Nanobody design against an archaeal AbrB/MazE/SpoVT family protein

The target was an AbrB/MazE/SpoVT family DNA-binding domain-containing protein from Archaea.

Target sequence: MDVEFLARLQAQNRIQIPVEIRQRFKLKPKEFLEVEVKSLERYDTETFYAKLKPDGRITIPWEIVQVLEIKPGNLLRVRLRAEEE

Starting nanobody, numbered sequentially along the chain: EVQLVESGGGLVQPGGSLRLSCAASDYTIIFVLMGWYRQAPGKGREFVAAITLRRHTVYADSVKGRFTISRDNSKNTVYLQMNSLRAEDTAVYYCAALDYRNPDDRYWGQGTQVTVSS

Structure prediction before any mutation:
């Protein structure tokens, strides 16, 4: 899996993965995703791993939020990847 | 069973320098984030600096321009070069690392004491 979408940073440093993506790739809670986030206000990009929550959200680590200088409401380009078999 | 081991703390005069190191015991884990926190007596643990795998850095305002964080990915080690030390930098310094399997948790070292005193 390798997909891109736009998302706004929510409270508690979370972003919503679109339901269409979760259904298309059959993503389930507790799966680990490789996440690449780019702030659209800055050219900075960071990569981290996140666990998919039951509500379809993932959490960006606090230090990544600081490095990217992003706040709730900021629009982000998000790329998700999963390891191949 | 990953352990972080800090070293390089000690007693130093104001204006002096120290270099802290923190090595992970398991070379098979790639940490996407490593950093330093500190705790002075009677205060909560506060953020000092962090560095990502891409080597992007962030610093607390109180240490900008004086401290430099770096990492050696081949050794799974993070460093903190501390220059122009002040009495208010006196604290136990803790290494932290974020494991890809537990993105909401950090591994923590045991801490190393830094004392800045005349």
């Amino acid at each position: 899996m390798d997909v891109e979408f736009l998302a706004r940073l929510q409270a508690q440093n979370r972003i919503q993965i679109p339901v269409e993506i979760r259904q298309r790739f059959k993503l389930k809670p507790k799966e680990f995703l490789e996440v690449e986030v780019k702030s659209l206000e800055r050219y900075d990009t960071e990569t981290f791993y996140a666990k998919l929550k039951p509500d379809g959200r993932i959490t960006i680590p606090w230090e990544i939020v600081q490095v990217l200088e992003i706040k709730p409401g900021n629009l982000l380009r998000v790329r998700l990847r999963a390891e191949e078999e | 069973e990953v352990q972080l081991v800090e070293s390089g703390g000690g007693l130093v005069q104001p204006g002096g320098s120290l270099r802290l190191s923190c090595a992970a015991s398991d070379y098979t884990i790639i940490f996407v984030l490593m950093g330093w926190y500190r705790q002075a007596p009677g205060k909560g643990r506060e953020f000092v600096a962090a560095i990502t795998l891409r080597r992007h850095t962030v610093y607390a305002d109180s240490v900008k321009g004086r401290f430099t964080i770096s990492r050696d990915n081949s050794k799974n080690t993070v460093y903190l070069q501390m220059n122009s030390l002040r009495a208010e930098d006196t604290a136990v310094y803790y290494c932290a690392a974020l494991d890809y399997r537990n993105p909401d948790d950090r591994y923590w070292g045991q801490g190393t004491q830094v004392t800045v005193s005349s």

All structures and outcomes below are computed predictions, and none was checked by experiment.

The first mutant, R54G/D104E, scored about level with the starting nanobody and was not kept. In CDR2, R54 had formed a salt bridge with target E36 and rested against target T45 and E46, whereas glycine held no lasting contact. In CDR3, the longer E104 formed a salt bridge with target K53, which D104 had only grazed. Loss and gain may have cancelled, or both may have mattered little.

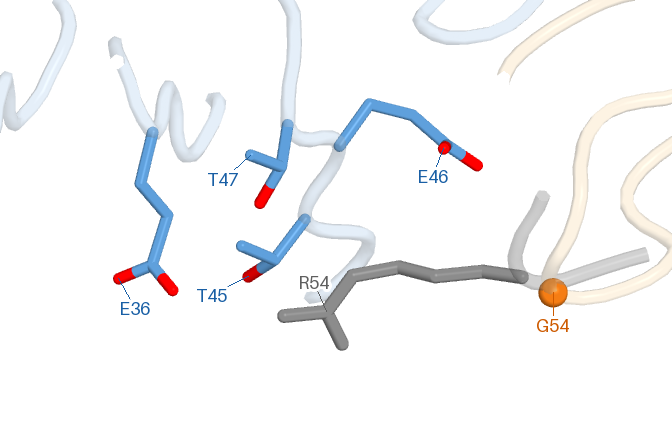
R54G beside target E36, T45, E46 and T47, with the old side chain gray, the new one orange and target residues blue. Throughout, dashed lines are the polar contacts of just the one model drawn; the discussion ignores those that don't recur across predictions.

A50L/P103L was predicted to bind far worse, and no reliable complex emerged. Binder A50 in CDR2 had sat against target E63, and P103 in CDR3 against target F32, Y49 and A50. Leucine may have been too bulky at either site, but the two effects could not be separated.

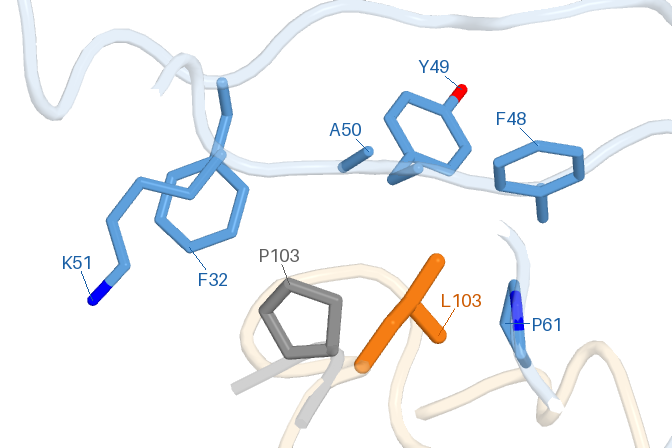
P103L with target F32, Y49, A50 and P61.

L33M was expected to enhance affinity and became the current lead. This CDR1 residue lay against E63 on the target helix both before and after the edit, and binder D104 gained a salt bridge with target K53. Unbranched, flexible methionine may have fitted the helix more easily, though the contacts did not establish why it helped.

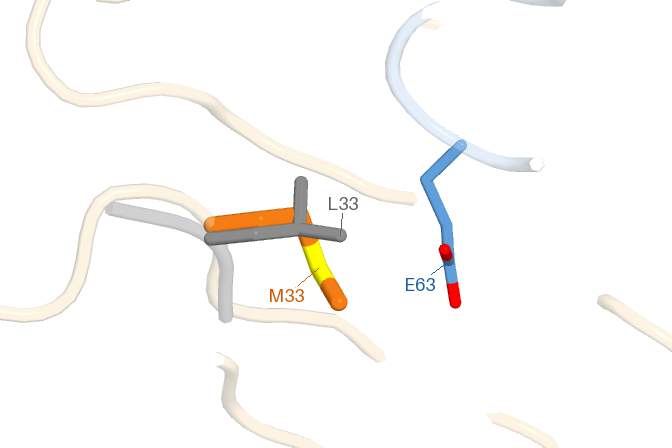
L33M next to target E63.

With Y100L in CDR3, the modelled interaction got weaker. Leucine still touched target Y49, but binder D104 lost its bridge to target K53. A flat aromatic ring probably suited the neighbouring target tyrosine better than a branched aliphatic chain, and Y100 stayed.

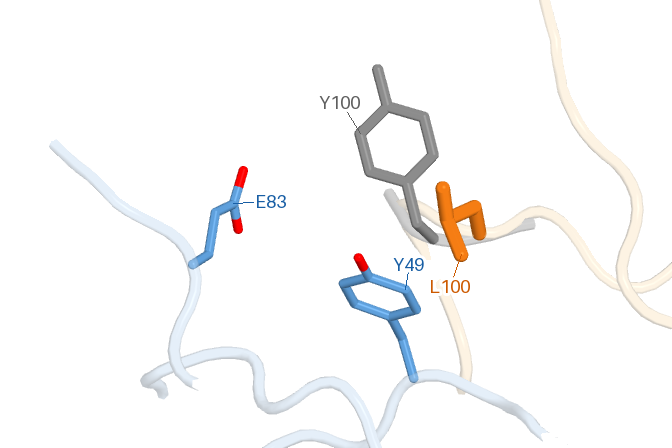
Y100L with target Y49 and E83.

R54S left predicted affinity essentially unchanged and was not adopted. Serine traded arginine's salt bridge to target E36 and its packing on target T45 and E46 for a hydrogen bond to E46, while binder H56 came against target D44. The long, charged side chain therefore appeared dispensable.

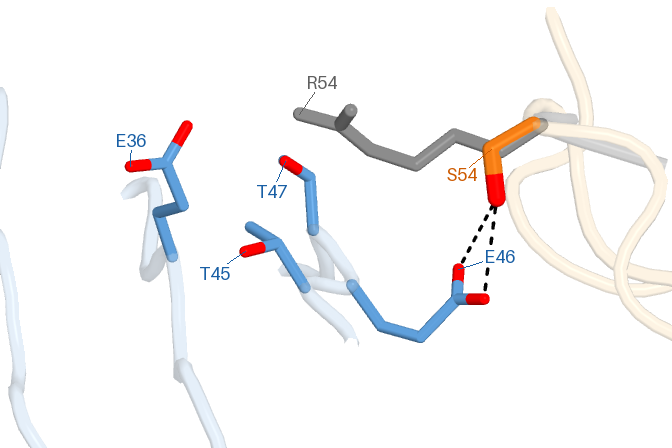
R54S near target E36, T45, E46 and T47.

P103A/R106Q scored far below the current lead and could not be placed on the target with confidence. The CDR3 edits removed both the proline ring that had met target F32, Y49 and A50 and the positive charge that had paired with target E63. Neutral glutamine cannot form that salt bridge, a plausible cause, although either edit could have been responsible.

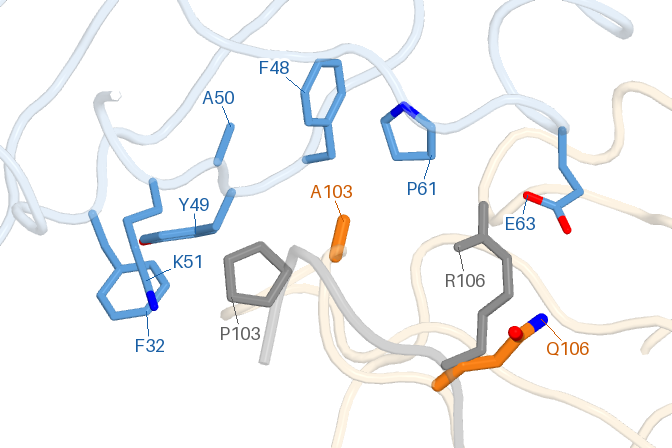
P103A/R106Q among target F32, Y49, A50, P61 and E63.

R54W/R106L was also predicted to bind far more weakly, with no dependable binding mode. Binder R54 had paired with target E36, and R106 with target E63. Since serine had been tolerated at 54, suspicion fell on the lost charge at 106 or on the bulk of tryptophan.

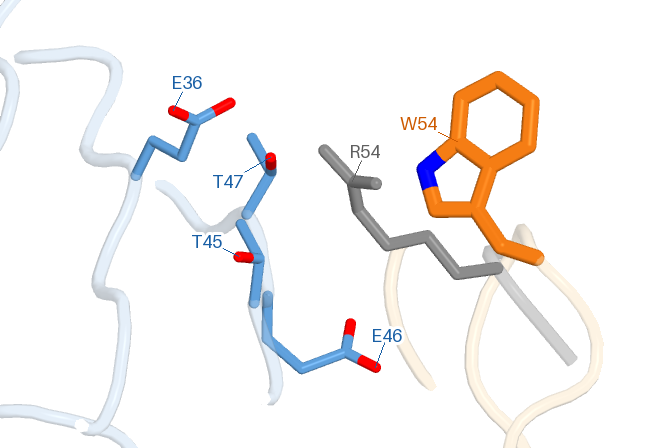
R54W, overlaid on the earlier design's pose, with target E36, T45, E46 and T47.

L98I in CDR3 was expected to reduce affinity, so leucine was retained. Both isomers touched P61 in a target loop, and binder R54 even gained a hydrogen bond to target T47. The contacts did not explain the drop; isoleucine's branch nearer the backbone may have fitted less well.

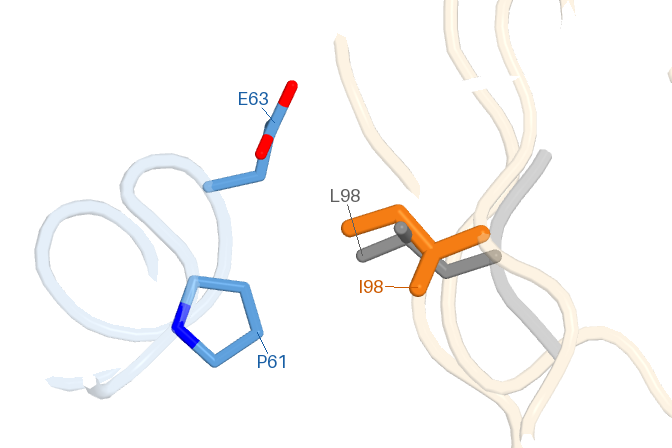
L98I beside target P61 and E63.

The CDR2 mutant H56R scored below the current lead and was dropped. Histidine had hydrogen-bonded to target E46 and lain against E46 and V67. Arginine kept that packing, reached target D44 and formed salt bridges with both acids. These apparently did not compensate for replacing a compact ring, perhaps because ordering a long side chain and stripping water from charges are costly.

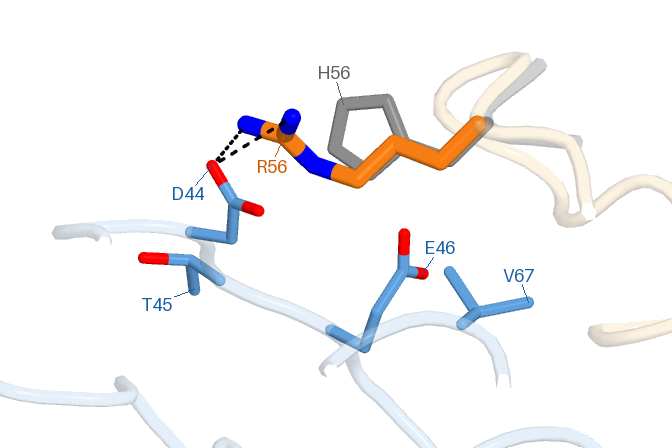
H56R with target D44, T45, E46 and V67.

For T52H/R54N, predicted binding was far worse and no credible pose was found. T52 in CDR2 had hydrogen-bonded to target E46 while nestling against E46 and V67, and R54 had reached target E36. Position 54 had already accepted a small polar residue, making crowding by H52 the likelier, though unproven, cause.

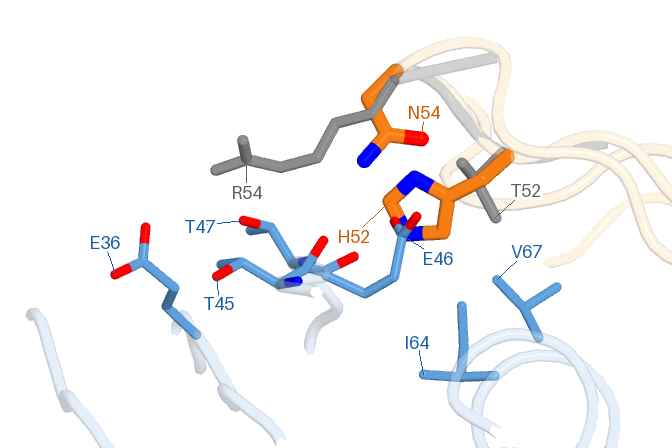
T52H/R54N, superimposed on the earlier design's pose, near target E36, E46, I64 and V67.

D104E, this time alone, weakened the modelled interaction and was not kept. In the current lead, D104 bridged target K51 and K53, but glutamate held only K51. New hydrogen bonds from binder Y100 to target E34 and from binder R101 to target Y49 did not make up the difference. The shorter acid seemed to suit this lead better, although the same edit had shown no net cost alongside R54G in the starting nanobody.

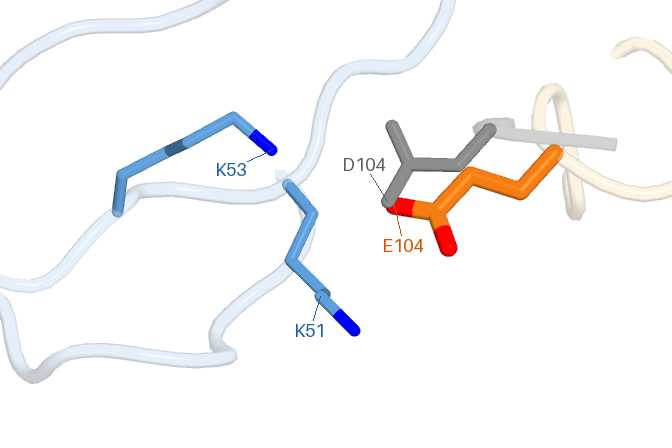
D104E with target K51 and K53.

T52D/L98F was expected to reduce affinity sharply, and its position on the target was unresolved. Aspartate put a negative charge where threonine had hydrogen-bonded to target E46, and phenylalanine added bulk where leucine had met target P61. Repulsion, crowding or both could have been to blame.

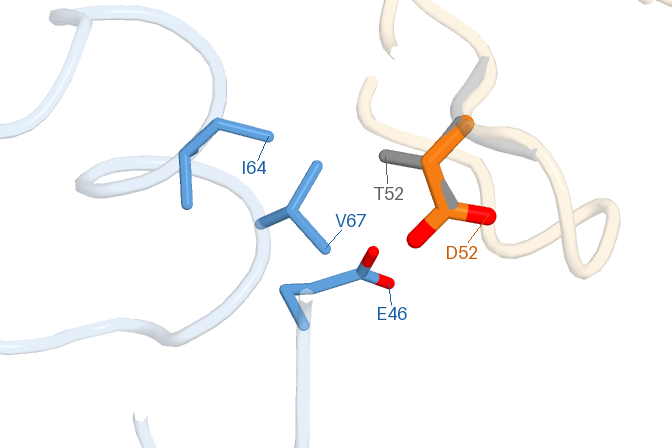
T52D, laid onto the earlier design's pose, with target E46, I64 and V67.

V58A/N102D was predicted to bind more tightly, and both edits entered the current lead. In CDR2, alanine kept valine's contacts with target Q66 and V67, while CDR3 position 102 had no persistent target contact before or after. Binder R54 gained a hydrogen bond to the backbone of target T45, and H56 came against target D44, suggesting that CDR2 had settled closer. Binder D104 lost its bridge to target K53, so that bridge was evidently not required.

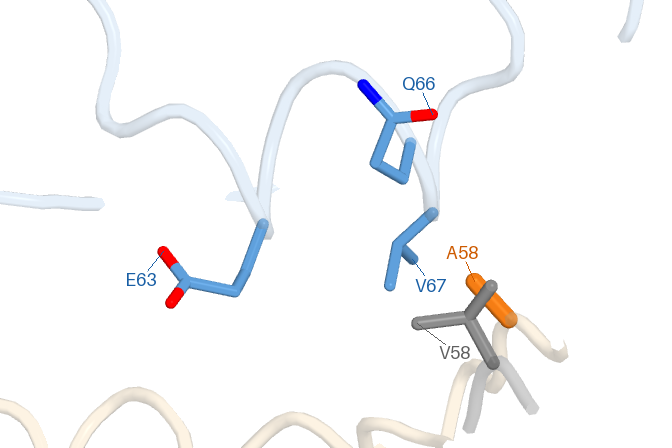
V58A facing target E63, Q66 and V67.

The reversion A58V scored below the current lead, which kept its alanine. Valine touched the same target residues, Q66 and V67, but binder H56 lost contact with target D44. Because D102 stayed in place, this comparison showed that alanine itself contributed, probably by letting CDR2 approach the target more closely.

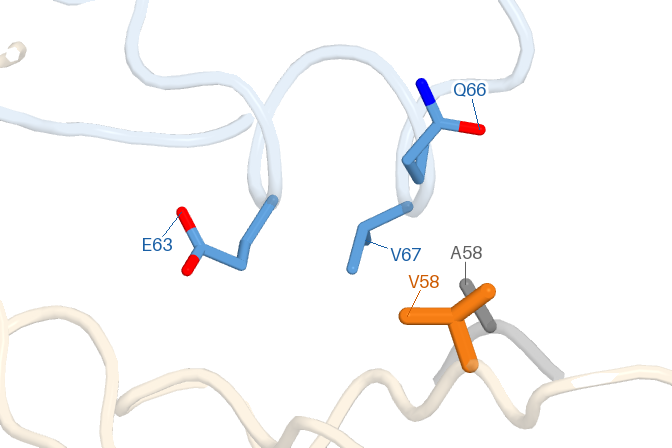
A58V against target E63, Q66 and V67.

With R54S/R101Y, the modelled interaction got stronger, and the pair was carried forward. S54 hydrogen-bonded to target E46 in place of arginine's contacts with target E36, T45, E46 and T47. In CDR3, Y101 lay against target Y49 as arginine had, but without its hydrogen bond. The earlier neutral result for R54S hinted that aromatic packing by Y101 supplied the gain, but R101Y was never tried alone.

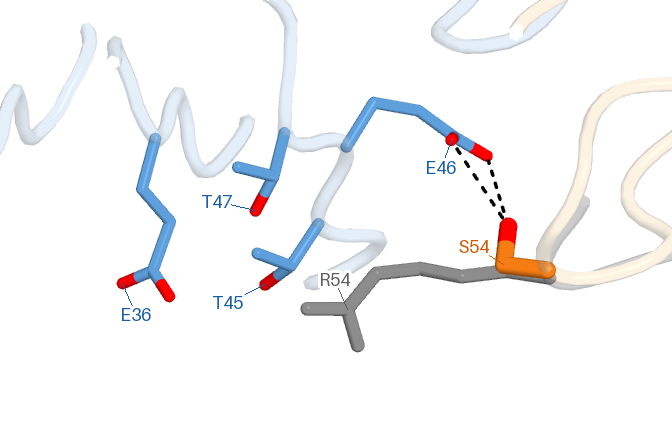
R54S with target E36, T45, E46 and T47.

P103T was predicted to bind better and became the current lead. Proline had rested on target F32, Y49 and A50. Threonine instead met target F48 and P61 and hydrogen-bonded to the backbone of Y49, including through its own main chain. Binder Y100 also gained a backbone-to-backbone bond with Y49, binder V32 reached target I64 and D102 reached target F32, while H56 stopped packing against target E46. Proline lacks a backbone NH, so replacing it probably helped CDR3 pair with the target strand. Leucine and alanine also have that NH yet had scored far lower, so threonine's hydroxyl and shape may have mattered, or their accompanying edits may have caused those losses.

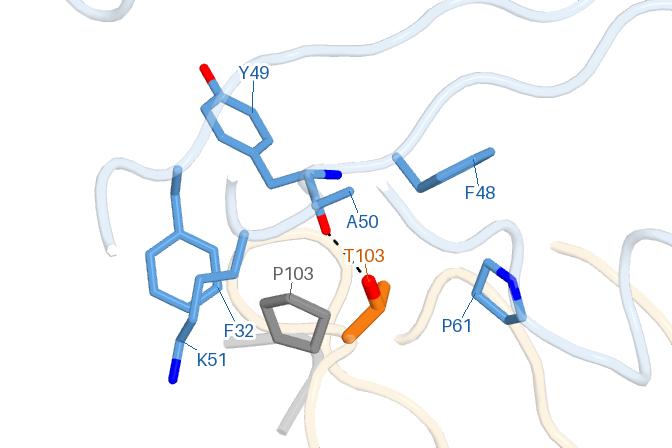
P103T among target F32, F48, Y49, A50 and P61.

The best design overall carried L33M/R54S/V58A/R101Y/N102D/P103T and scored far above the starting nanobody, with a confidently modelled interface.

Its sequence: EVQLVESGGGLVQPGGSLRLSCAASDYTIIFVMMGWYRQAPGKGREFVAAITLSRHTAYADSVKGRFTISRDNSKNTVYLQMNSLRAEDTAVYYCAALDYYDTDDRYWGQGTQVTVSS

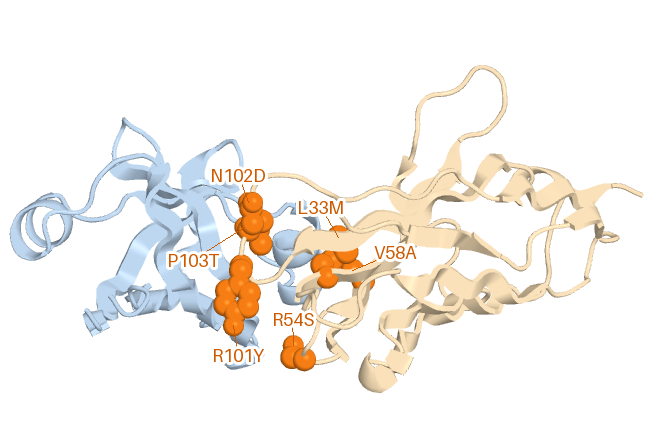
The whole final complex, with the target pale blue, the binder pale orange and side chains that differ from the start as orange spheres.

The predictions favored a binder that gripped both the target helix and the strand around Y49. At the helix, target E63 was held by a hydrogen bond from framework Y37, a salt bridge from R106 and packing from binder M33 and A50. Framework F47 covered target W62, binder V32 met target F48 and I64, and leucine was preferred to isoleucine at 98, beside target P61. Along the strand, the models favored tyrosines at binder 100 and 101, threonine at 103 for backbone pairing with target Y49, and a short acid at 104 facing target K51. In CDR2 they favored compact polar residues (T52, S54 and H56) around target E46, with a small alanine at 58 against target Q66 and V67.

Y100L, L98I, H56R, D104E and A58V each lowered predicted affinity on their own, and added salt bridges were no guarantee of a gain. Enlarging binder A50 or T52, placing an acid at 52 and removing the charge at 106 also looked best avoided, though the evidence for each came only from double mutants.